User: I have two sequences in front of me and want to learn what makes one a better partner for the other.
The target, a DUF393 domain-containing protein from an Actinomycetota bacterium: MTPSLQPLVVIYDGDCRFCRAFAQIARRVARPPGIRLLPFDDPRAARILEVVPEEVRHMSVHAADSRGLASATEAFRLILTRLRGGRLLLATGVHRVYPVVARNRSLIGRFVPDLPRPPVA
The starting binder, a nanobody: EVQLVESGGGLVQAGGSLRLSCAASGSISTIYLMGWYRQAPGKQRVVVASISLGGNAHYSNSVKGRFTISRDNAKNTVYLQMNSLKPEDTAVYYCWLFDENADSYWGQGTQVTVSS

This is the structural model for those sequences.
Amino acid sequence: MTPSLQPLVVIYDGDCRFCRAFAQIARRVARPPGIRLLPFDDPRAARILEVVPEEVRHMSVHAADSRGLASATEAFRLILTRLRGGRLLLATGVHRVYPVVARNRSLIGRFVPDLPRPPVA
Amino acid sequence: EVQLVESGGGLVQAGGSLRLSCAASGSISTIYLMGWYRQAPGKQRVVVASISLGGNAHYSNSVKGRFTISRDNAKNTVYLQMNSLKPEDTAVYYCWLFDENADSYWGQGTQVTVSS
């Protein structure tokens, strides 16, 4: 199996404490060629988000690679494929809890440090 | 630096067909998506269709069933086959691409005019 040699472009809610914490962790544990993280309000994100239906555009994480753009649970699954240890996590099925986590991310965010956004590479 | 060159626009009667082409050239990073946007007079530019490197296509609701997007990856070229054209399809059509660096590039646009 050829490893993914293309970076994953990840678009996330930069105004969400939980989401920023996840983005910081993902940046640090990403396998090469890595993950490019863009908050929703980054100018480069605006155009690609137009491909996403308006009603869900800013309600979930998105990820893009050569196979196209994925959202929500599928985006989270793709992100895990790019992290060290992510294949093990995928085997547990943990990505299937994404909708519950996403619905409760402001509550969950109260229990995580208020980290800055990762640098946009 | 990337350049996009559109062709194939023009004037057509309602019910007719046009085929748009767009070729990308220059220092091209891996293209994740190519596609078409359009801008009608006095309106915002909106997505029409996109296609991934792997061939997965997406269409706006207003063009589903009438338009078909395809790409030739060897030539970095995207095509839009527009059938059953309606006067509301009149717009400037812009070729667009999105690459692995999250950069977008636009063509200069080609006019499509559909007369009733």
């Amino acid at each position: 199996m050829t490893p993914s040699l293309q970076p994953l472009v990840v678009i996330y809610d930069g105004d969400c404490r939980f989401c920023r914490a996840f983005a910081q962790i993902a940046r640090r544990v990403a396998r090469p060629p890595g993950i490019r993280l863009l908050p929703f309000d980054d100018p480069r994100a605006a155009r690609i988000l137009e491909v996403v239906p308006e009603e869900v555009r800013h309600m979930s994480v998105h990820a893009a690679d050569s196979r196209g753009l994925a959202s929500a649970t599928e985006a989270f699954r793709l992100i895990l494929t790019r992290l060290r240890g992510g294949r093990l996590l995928l085997a547990t099925g943990v990505h299937r809890v994404y909708p519950v986590v996403a619905r409760n991310r402001s509550l969950i965010g109260r229990f995580v440090p208020d980290l800055p956004r990762p640098p946009v590479a | 630096e990337v350049q996009l060159v559109e062709s194939g626009g023009g004037l057509v009667q309602a019910g007719g067909s046009l085929r748009l082409s767009c070729a990308a050239s220059g220092s091209i990073s891996t293209i994740y998506l190519m596609g078409w946007y359009r801008q009608a007079p006095g309106k915002q530019r909106v997505v029409v269709a996109s296609i991934s490197l792997g061939g997965n296509a997406h269409y706006s609701n207003s063009v589903k069933g009438r338009f078909t997007i395809s790409r030739d990856n060897a030539k970095n070229t995207v095509y839009l086959q527009m059938n059953s054209l309606k006067p509301e399809d009149t717009a400037v059509y812009y070729c667009w691409l999105f690459d692995e660096n999250a950069d977008s590039y636009w063509g200069q646009g080609t006019q499509v005019t559909v007369s009733s």
Where do they meet?

Model: On a patch of the target that mixes greasy and positively charged residues. Val9, Leu38, Ile48 and Val51 are greasy; Arg36, Arg44, Arg47 and Arg67 are positive; Glu50 is a lone acid. The loop from Asp65 to Gly68 runs along one edge. In the nanobody, Tyr32 in CDR1 reaches the target's Gln6, Pro7 and Ala64 to Ser66, CDR2 lies along Ser66 and Arg67, and CDR3 covers Val9, Arg36, Arg44 and Ile48. Numbering simply runs along each chain. Structures and mutation effects alike are inferred by computer modelling of the complex; nothing here was measured.

User: Start with CDR2. Leu53 pairs backbone to backbone with target Ser66 and rests its side chain there. Sort L53Y into one of three bins: stronger binder, weaker binder or no change.

Model: No change, by prediction, so the template stays as it is. Tyr53 keeps both the backbone pairing and the side-chain contact with Ser66. The backbone bond doesn't depend on which side chain is present, which may be why the swap is tolerated.

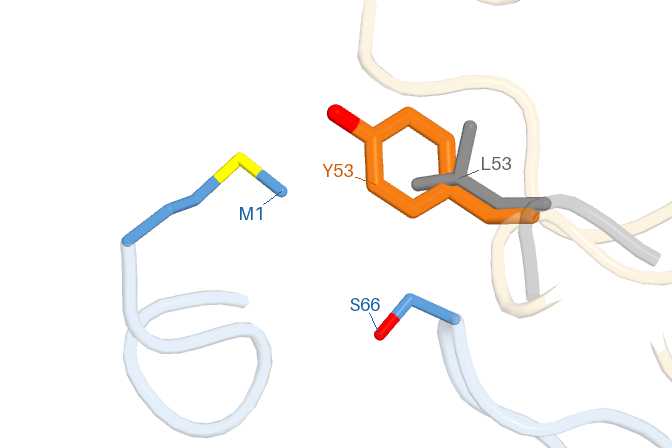
L53Y in CDR2, with the old side chain in gray, the new one in orange and target residues Met1 and Ser66 in blue. In every panel, a dashed line is a polar contact in that particular model; a bond that most other predictions lack is treated as absent in the text.

User: Next door, the side chain of Ser52 hydrogen-bonds to the backbone of target Arg67 and touches that residue. Is the S52M variant likely to gain or lose affinity for the target?

Model: Likely to lose affinity, according to the model, so the template keeps Ser52. Met52 has no reliably placed contacts to describe. Methionine is longer than serine and can't replace its hydroxyl, so lost polarity or added bulk could be to blame.

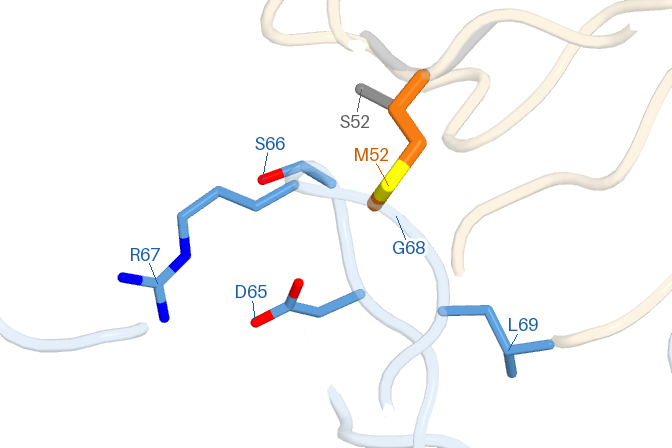
S52M, laid onto the earlier design's pose, near target residues Ser66, Arg67 and Gly68.

User: Now CDR3. Asn101 hydrogen-bonds to target Arg36 through its side chain and to Arg44 through its backbone. Claim: the N101I variant is a better binder than the template. Agree or disagree?

Model: Disagree; it is predicted to bind worse, and the template is unchanged. The model gives no dependable placement for Ile101. Isoleucine's side chain can't hydrogen-bond, so the link to Arg36 has probably gone.

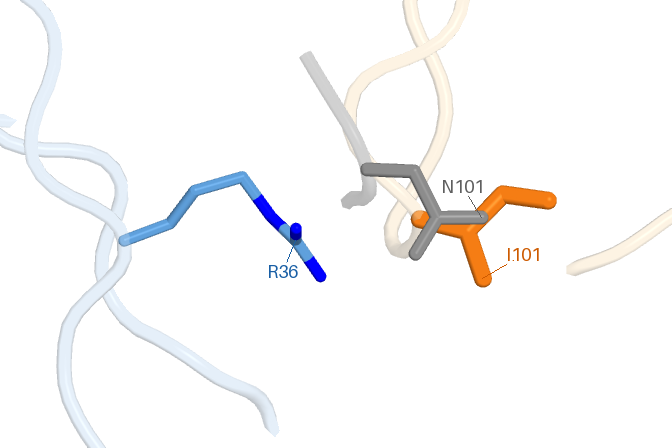
N101I in CDR3, laid onto the earlier design's pose, beside target Arg36.

User: Ser50, also in CDR2, only grazes target Val51. I'm worried S50D might wreck binding. Should I be?

Model: No, it seems to leave predicted binding alone, though it isn't adopted. Asp50 makes no steady contact with the target. Elsewhere, Leu33 loses its touch on Ile48 and Tyr37 its hydrogen bond to Glu50, and the contacts don't explain why that costs so little.

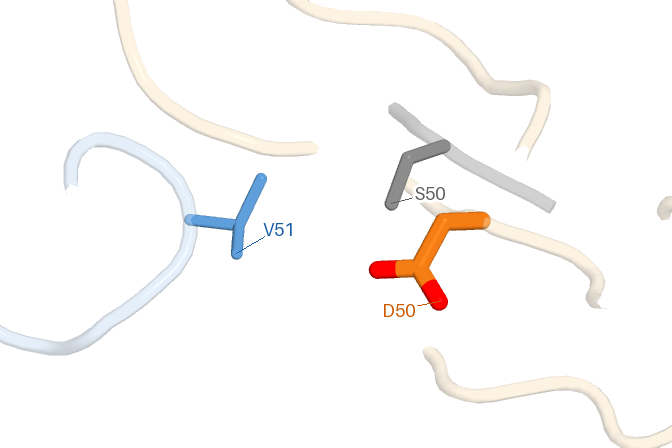
S50D in CDR2, near target Val51.

User: Back to Asn101, with the same bonds to target Arg36 and Arg44. This time the newcomer is acidic and those neighbours are positive. Is the N101E variant predicted to be the better binder here?

Model: No, predicted worse, so Asn101 stays in the template. Glu101 has no settled position in the model. Opposite charge evidently isn't enough at this spot; glutamate's greater length may be a problem, but the contacts don't settle it.

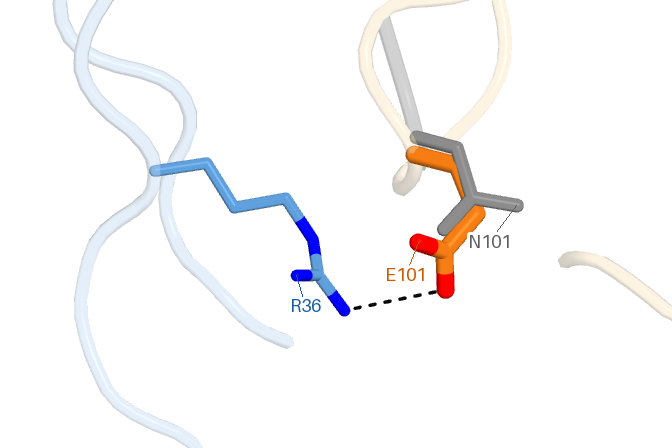
N101E in CDR3, near target Arg36.

User: Here is a pair, G54R/A102V. Gly54 pairs backbone to backbone with target Ser66, and Ala102 packs against Val9 and Arg44. Tell me what the double mutation does to affinity for the target.

Model: It lowers it, by prediction, and neither mutation is carried forward. Neither new side chain is placed with confidence. Because the two changes came together, this trial can't say which one does the harm.

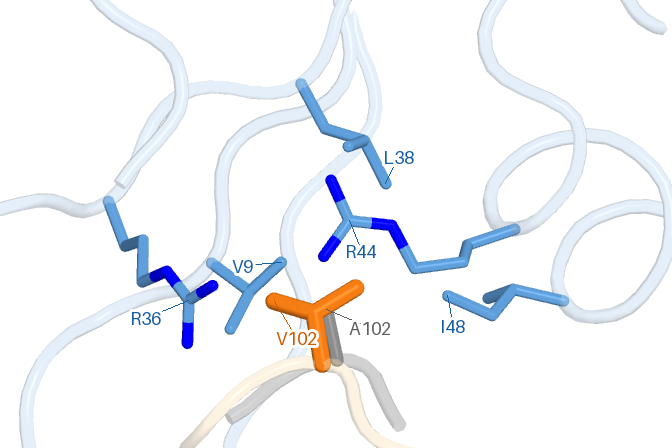
The A102V half of G54R/A102V, with target residues Val9, Arg36, Leu38, Arg44 and Ile48.

User: Another pair, T30I/H58N. Thr30 in CDR1 just brushes target Gln6, and His58 in CDR2 just brushes Val51. Stronger binder, weaker binder or no change?

Model: Stronger binder, in the model's view, and the template now carries both mutations. Ile30 packs on Gln6, while Asn58 has no steady contact. The nanobody's Arg45 also gains a salt bridge with target Glu50. Isoleucine's larger greasy surface may help, but the two mutations aren't separated.

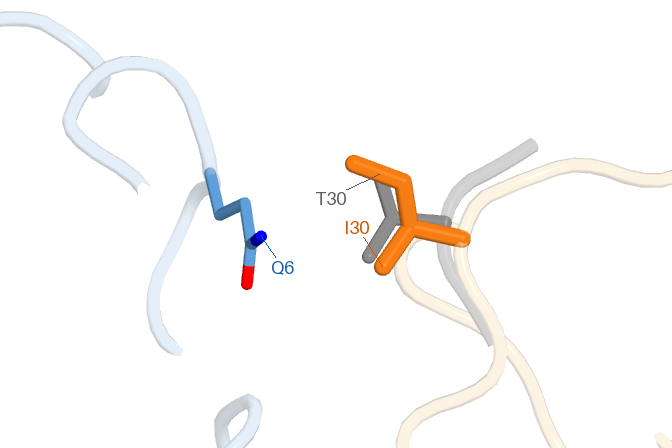
The T30I half of T30I/H58N, with target Gln6.

User: Asn56 sits in CDR2 with a light contact to target Arg67 in this template. Is the N56R variant likely to gain or lose affinity?

Model: Likely to lose affinity, and by a large margin in the prediction. The template keeps Asn56. Arg56 can't be placed reliably, but a second positive charge beside Arg67 would be expected to repel it.

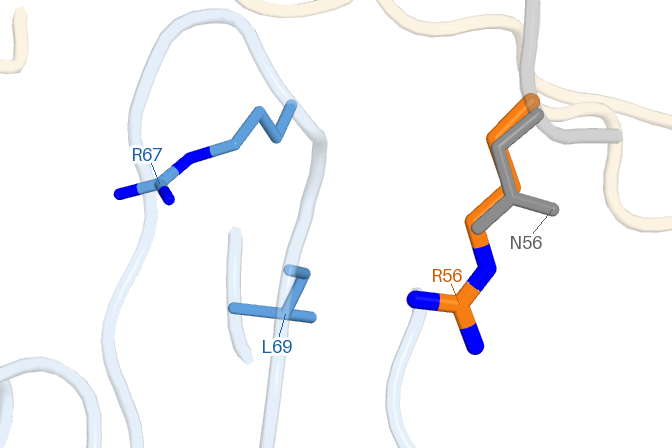
N56R in CDR2, near target residues Arg67 and Leu69.

User: Tyr32 packs on target residues Gln6, Ala64, Asp65 and Ser66, and its side chain hydrogen-bonds to the backbone of Pro7. Claim: the Y32M variant is a better binder than the template. Agree or disagree?

Model: Disagree; it is predicted to bind far worse, so Tyr32 stays. Met32 has no trustworthy position. Methionine is greasy but has neither an aromatic ring nor a hydroxyl, and this site probably uses at least one of them.

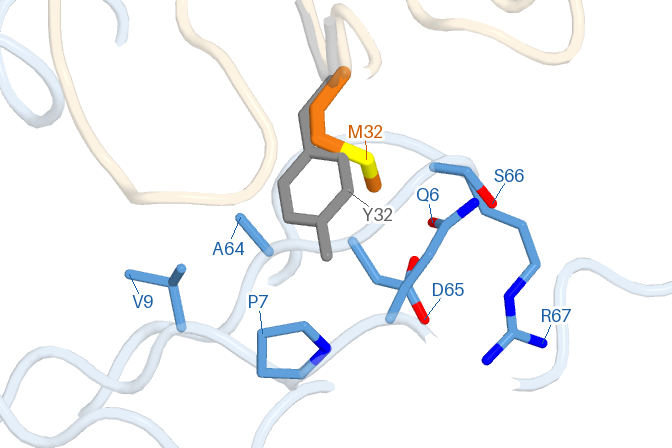
Y32M in CDR1, laid onto the earlier design's pose, with target residues Gln6, Pro7, Ala64, Asp65 and Ser66.

User: Gly54 again, alone this time, still paired through its backbone with target Ser66. I'm worried G54E might wreck binding. Should I be?

Model: No, it should enhance it, by prediction, and G54E joins the template. Glu54 keeps the backbone pairing, adds a side-chain hydrogen bond to Ser66 and packs on Ser66 and Arg67. Tyr37 loses its bond to Glu50. The likely gain is simply having a side chain where glycine has none.

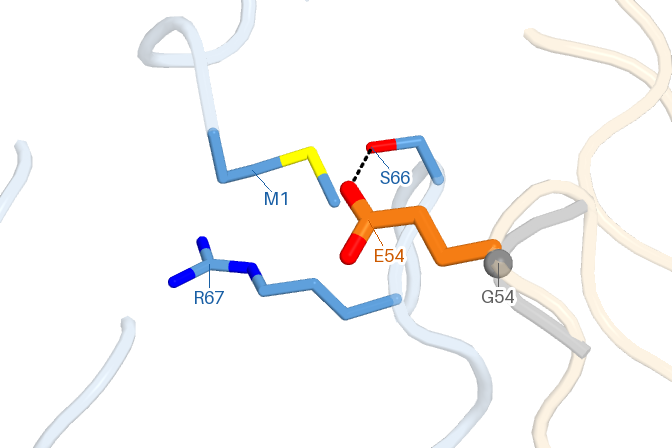
G54E in CDR2, with target residues Ser66 and Arg67.

User: Ser104, late in CDR3, packs on target Arg47. Is the S104E variant predicted to be the better binder here?

Model: Yes, predicted better, and S104E enters the template. Glu104 forms a salt bridge with Arg47 and also packs on Arg44. An acid between two positive residues is a natural match. Some contacts shift: Tyr37 now bonds to the backbone of Arg47, while Ile30 lets go of Gln6.

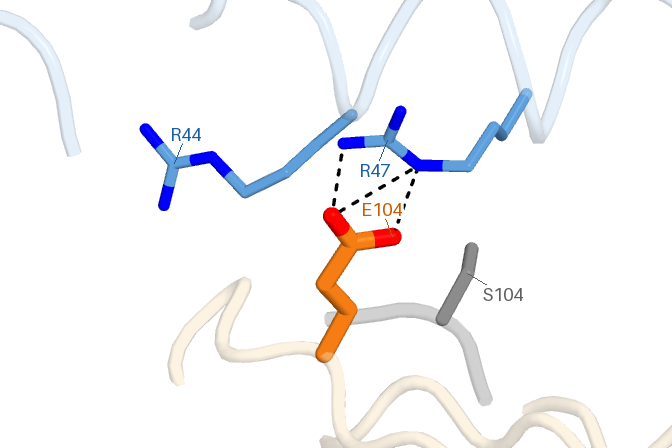
S104E in CDR3, with target residues Arg44 and Arg47.

User: In this template Ala102 packs on target Val9 and Leu38, and its backbone hydrogen-bonds to Arg44. Tell me what A102I does to affinity for the target.

Model: It lowers it sharply, by prediction, and Ala102 stays. Ile102 does touch Val9, Arg36 and Arg44, but the backbone bond to Arg44 is gone. Around it, Trp96 loses Ile48 and Phe98 loses Val9. The bulkier side chain probably disturbs its neighbours more than its own contacts repay.

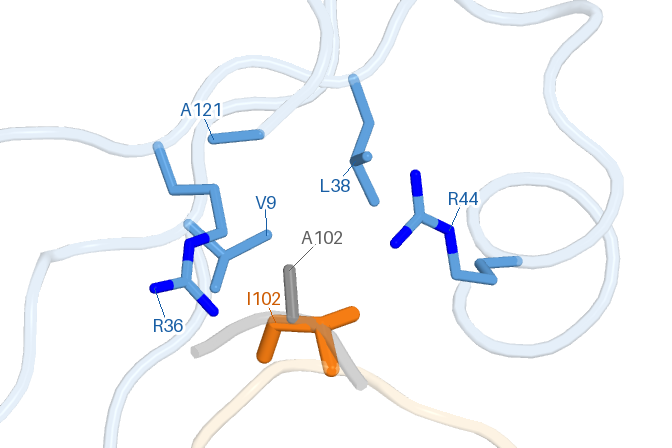
A102I in CDR3, with target residues Val9, Arg36, Leu38 and Arg44.

User: Glu54 now has its backbone pairing and side-chain bond with target Ser66, plus packing on Ser66 and Arg67. Sort E54R: stronger binder, weaker binder or no change?

Model: No change, as predicted, so the template keeps Glu54. Arg54 retains the backbone pairing and the packing on both residues, but not the side-chain bond. Shared backbone pairing and packing may matter more here than the sign of the charge.

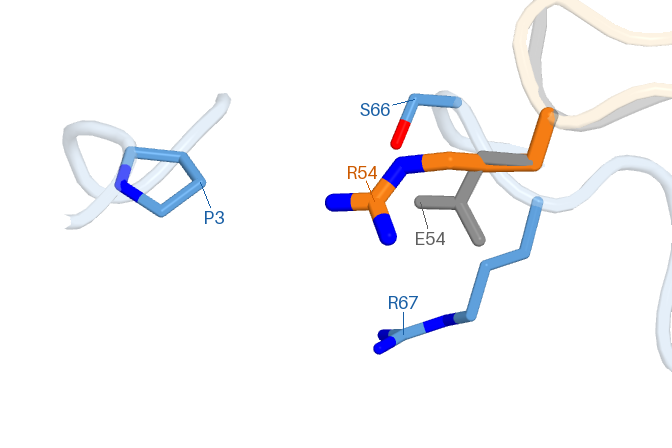
E54R in CDR2, with target residues Ser66 and Arg67.

User: Now a pair, E54S/E104L. Glu54 has the contacts just described; Glu104 packs on target Arg44 and Arg47 and forms the salt bridge with Arg47. Is the variant likely to gain or lose affinity?

Model: Likely to lose affinity, with a large predicted drop, so both glutamates stay. Neither Ser54 nor Leu104 is placed confidently. Leucine can't form a salt bridge, which makes E104L a reasonable suspect, but this trial doesn't isolate it.

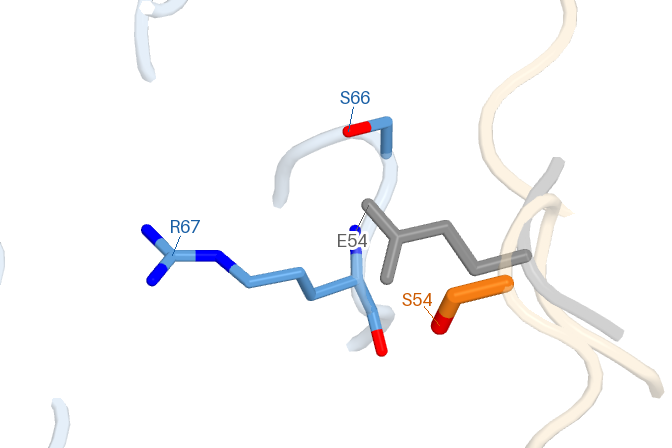
The E54S half of E54S/E104L, with target residues Ser66 and Arg67.

User: Tyr32 once more, now packing on target Val9 as well as Gln6, Ala64, Asp65 and Ser66, with its bond to the Pro7 backbone. Claim: the Y32R variant is a better binder than the template. Agree or disagree?

Model: Disagree; the model expects much worse binding, and the template holds. Arg32 has no dependable pose. Arginine can hydrogen-bond but isn't aromatic, and methionine failed here in the predictions too, so the ring itself is probably important.

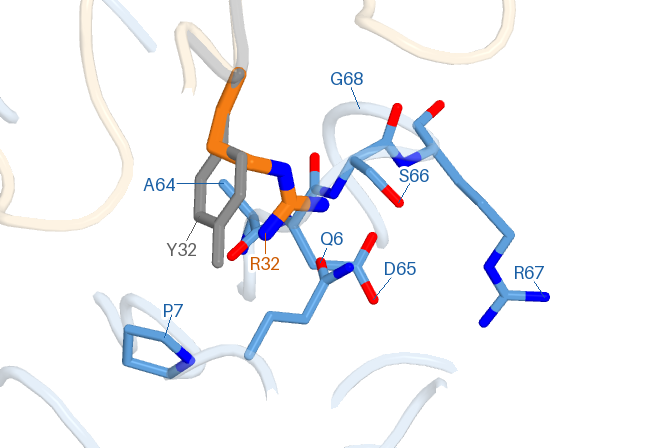
Y32R in CDR1, laid onto the earlier design's pose, with target residues Gln6, Pro7, Ala64, Asp65 and Ser66.

User: Let me retry Leu53 in the current template, where it still pairs with and packs on target Ser66. I'm worried L53Y might wreck binding. Should I be?

Model: No, it seems to leave predicted binding alone, as it did in the original template, and Leu53 is kept. Tyr53 repeats leucine's contacts with Ser66, and Glu100 gains a backbone hydrogen bond to Arg36. Again, a backbone pairing that either residue can make is the likely reason.

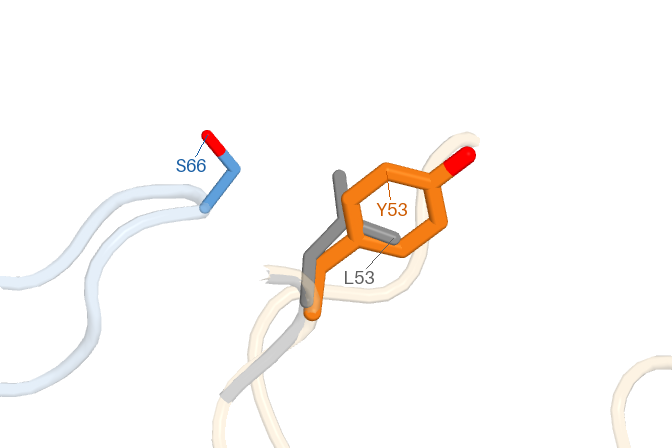
L53Y in the later template, with target Ser66.

User: What if Glu54, with its bond to target Ser66 and its packing on Ser66 and Arg67, is cut back? Is the E54A variant predicted to be the better binder here?

Model: No, predicted comparable, so the template is unchanged. Ala54 keeps the backbone pairing with Ser66 and packs on Arg67. Glutamate's extra hydrogen bond therefore seems to add little.

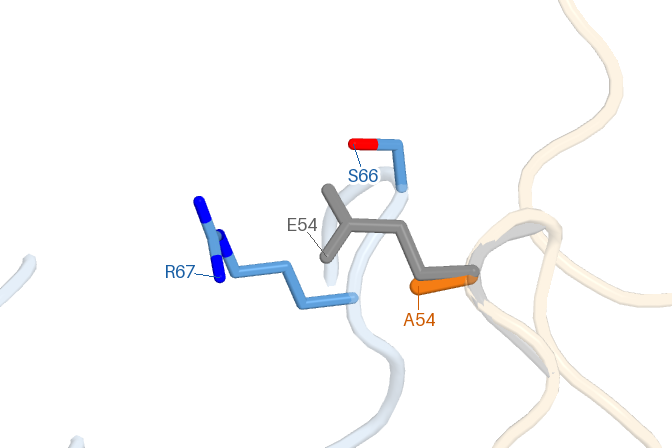
E54A in CDR2, with target residues Ser66 and Arg67.

User: And Ser52, whose side chain bonds to the backbone of target Arg67 and packs there? Tell me what S52A does to affinity for the target.

Model: It leaves it unchanged, by prediction, and Ser52 remains. Ala52 still packs on Arg67 without the hydrogen bond. Since alanine is tolerated and methionine was not, small size probably matters more here than the hydroxyl.

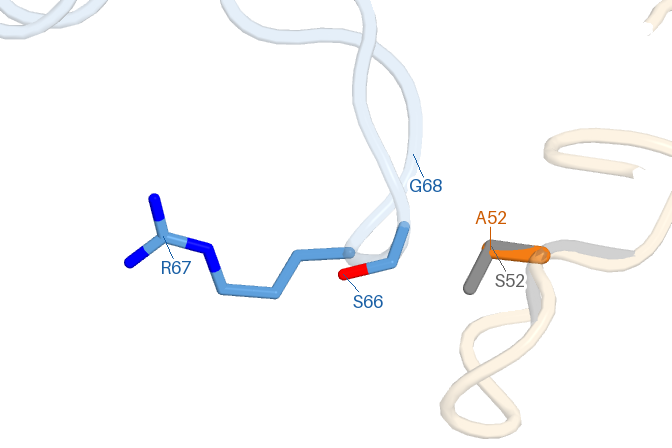
S52A in CDR2, with target residues Ser66, Arg67 and Gly68.

User: So which design comes out on top?

Model: The template with T30I, H58N, G54E and S104E, predicted to be far better than the starting nanobody.
The best design: EVQLVESGGGLVQAGGSLRLSCAASGSISIIYLMGWYRQAPGKQRVVVASISLEGNANYSNSVKGRFTISRDNAKNTVYLQMNSLKPEDTAVYYCWLFDENADEYWGQGTQVTVSS

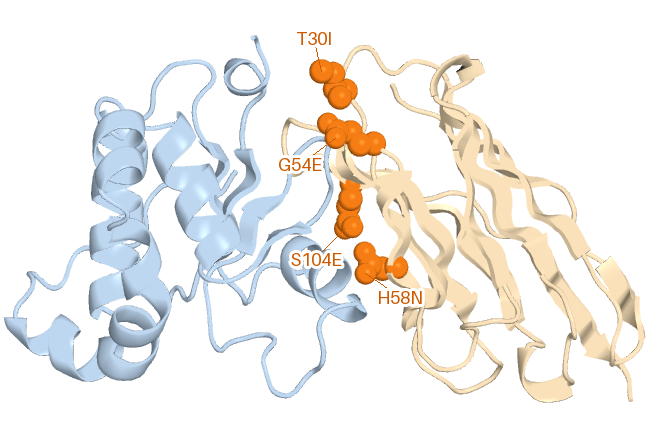
The whole complex, target in pale blue and nanobody in pale orange, with the side chains that differ from the start shown as orange spheres.

User: What does this target want from a binder, then?

Model: The predictions favor these choices. Keep tyrosine at position 32, against the target's Gln6, Pro7 and Ala64 to Ser66; both replacements cost a great deal. Keep position 102 small, beside Val9 and Leu38: isoleucine alone was far worse, and valine was in a losing pair.

At 104, use an acid to meet Arg44 and Arg47. Glutamate beat serine, and leucine appeared only in a pair that did badly. Don't assume an acid suits every spot near an arginine, though: at 101, both glutamate and isoleucine lost to asparagine, at least in the starting template.

Along Ser66 and Arg67, keep 52 small and avoid arginine at 56. Position 53 accepts leucine or tyrosine. Position 54 does better with glutamate than glycine, and alanine or arginine then performs about as well, so its exact chemistry looks flexible. Isoleucine at 30 and asparagine at 58 helped as a pair, with the credit unassigned. Leu33, Trp96 and Phe98 cover the greasy surface around Ile48, but no trial changed them, so their importance is inferred from contacts alone.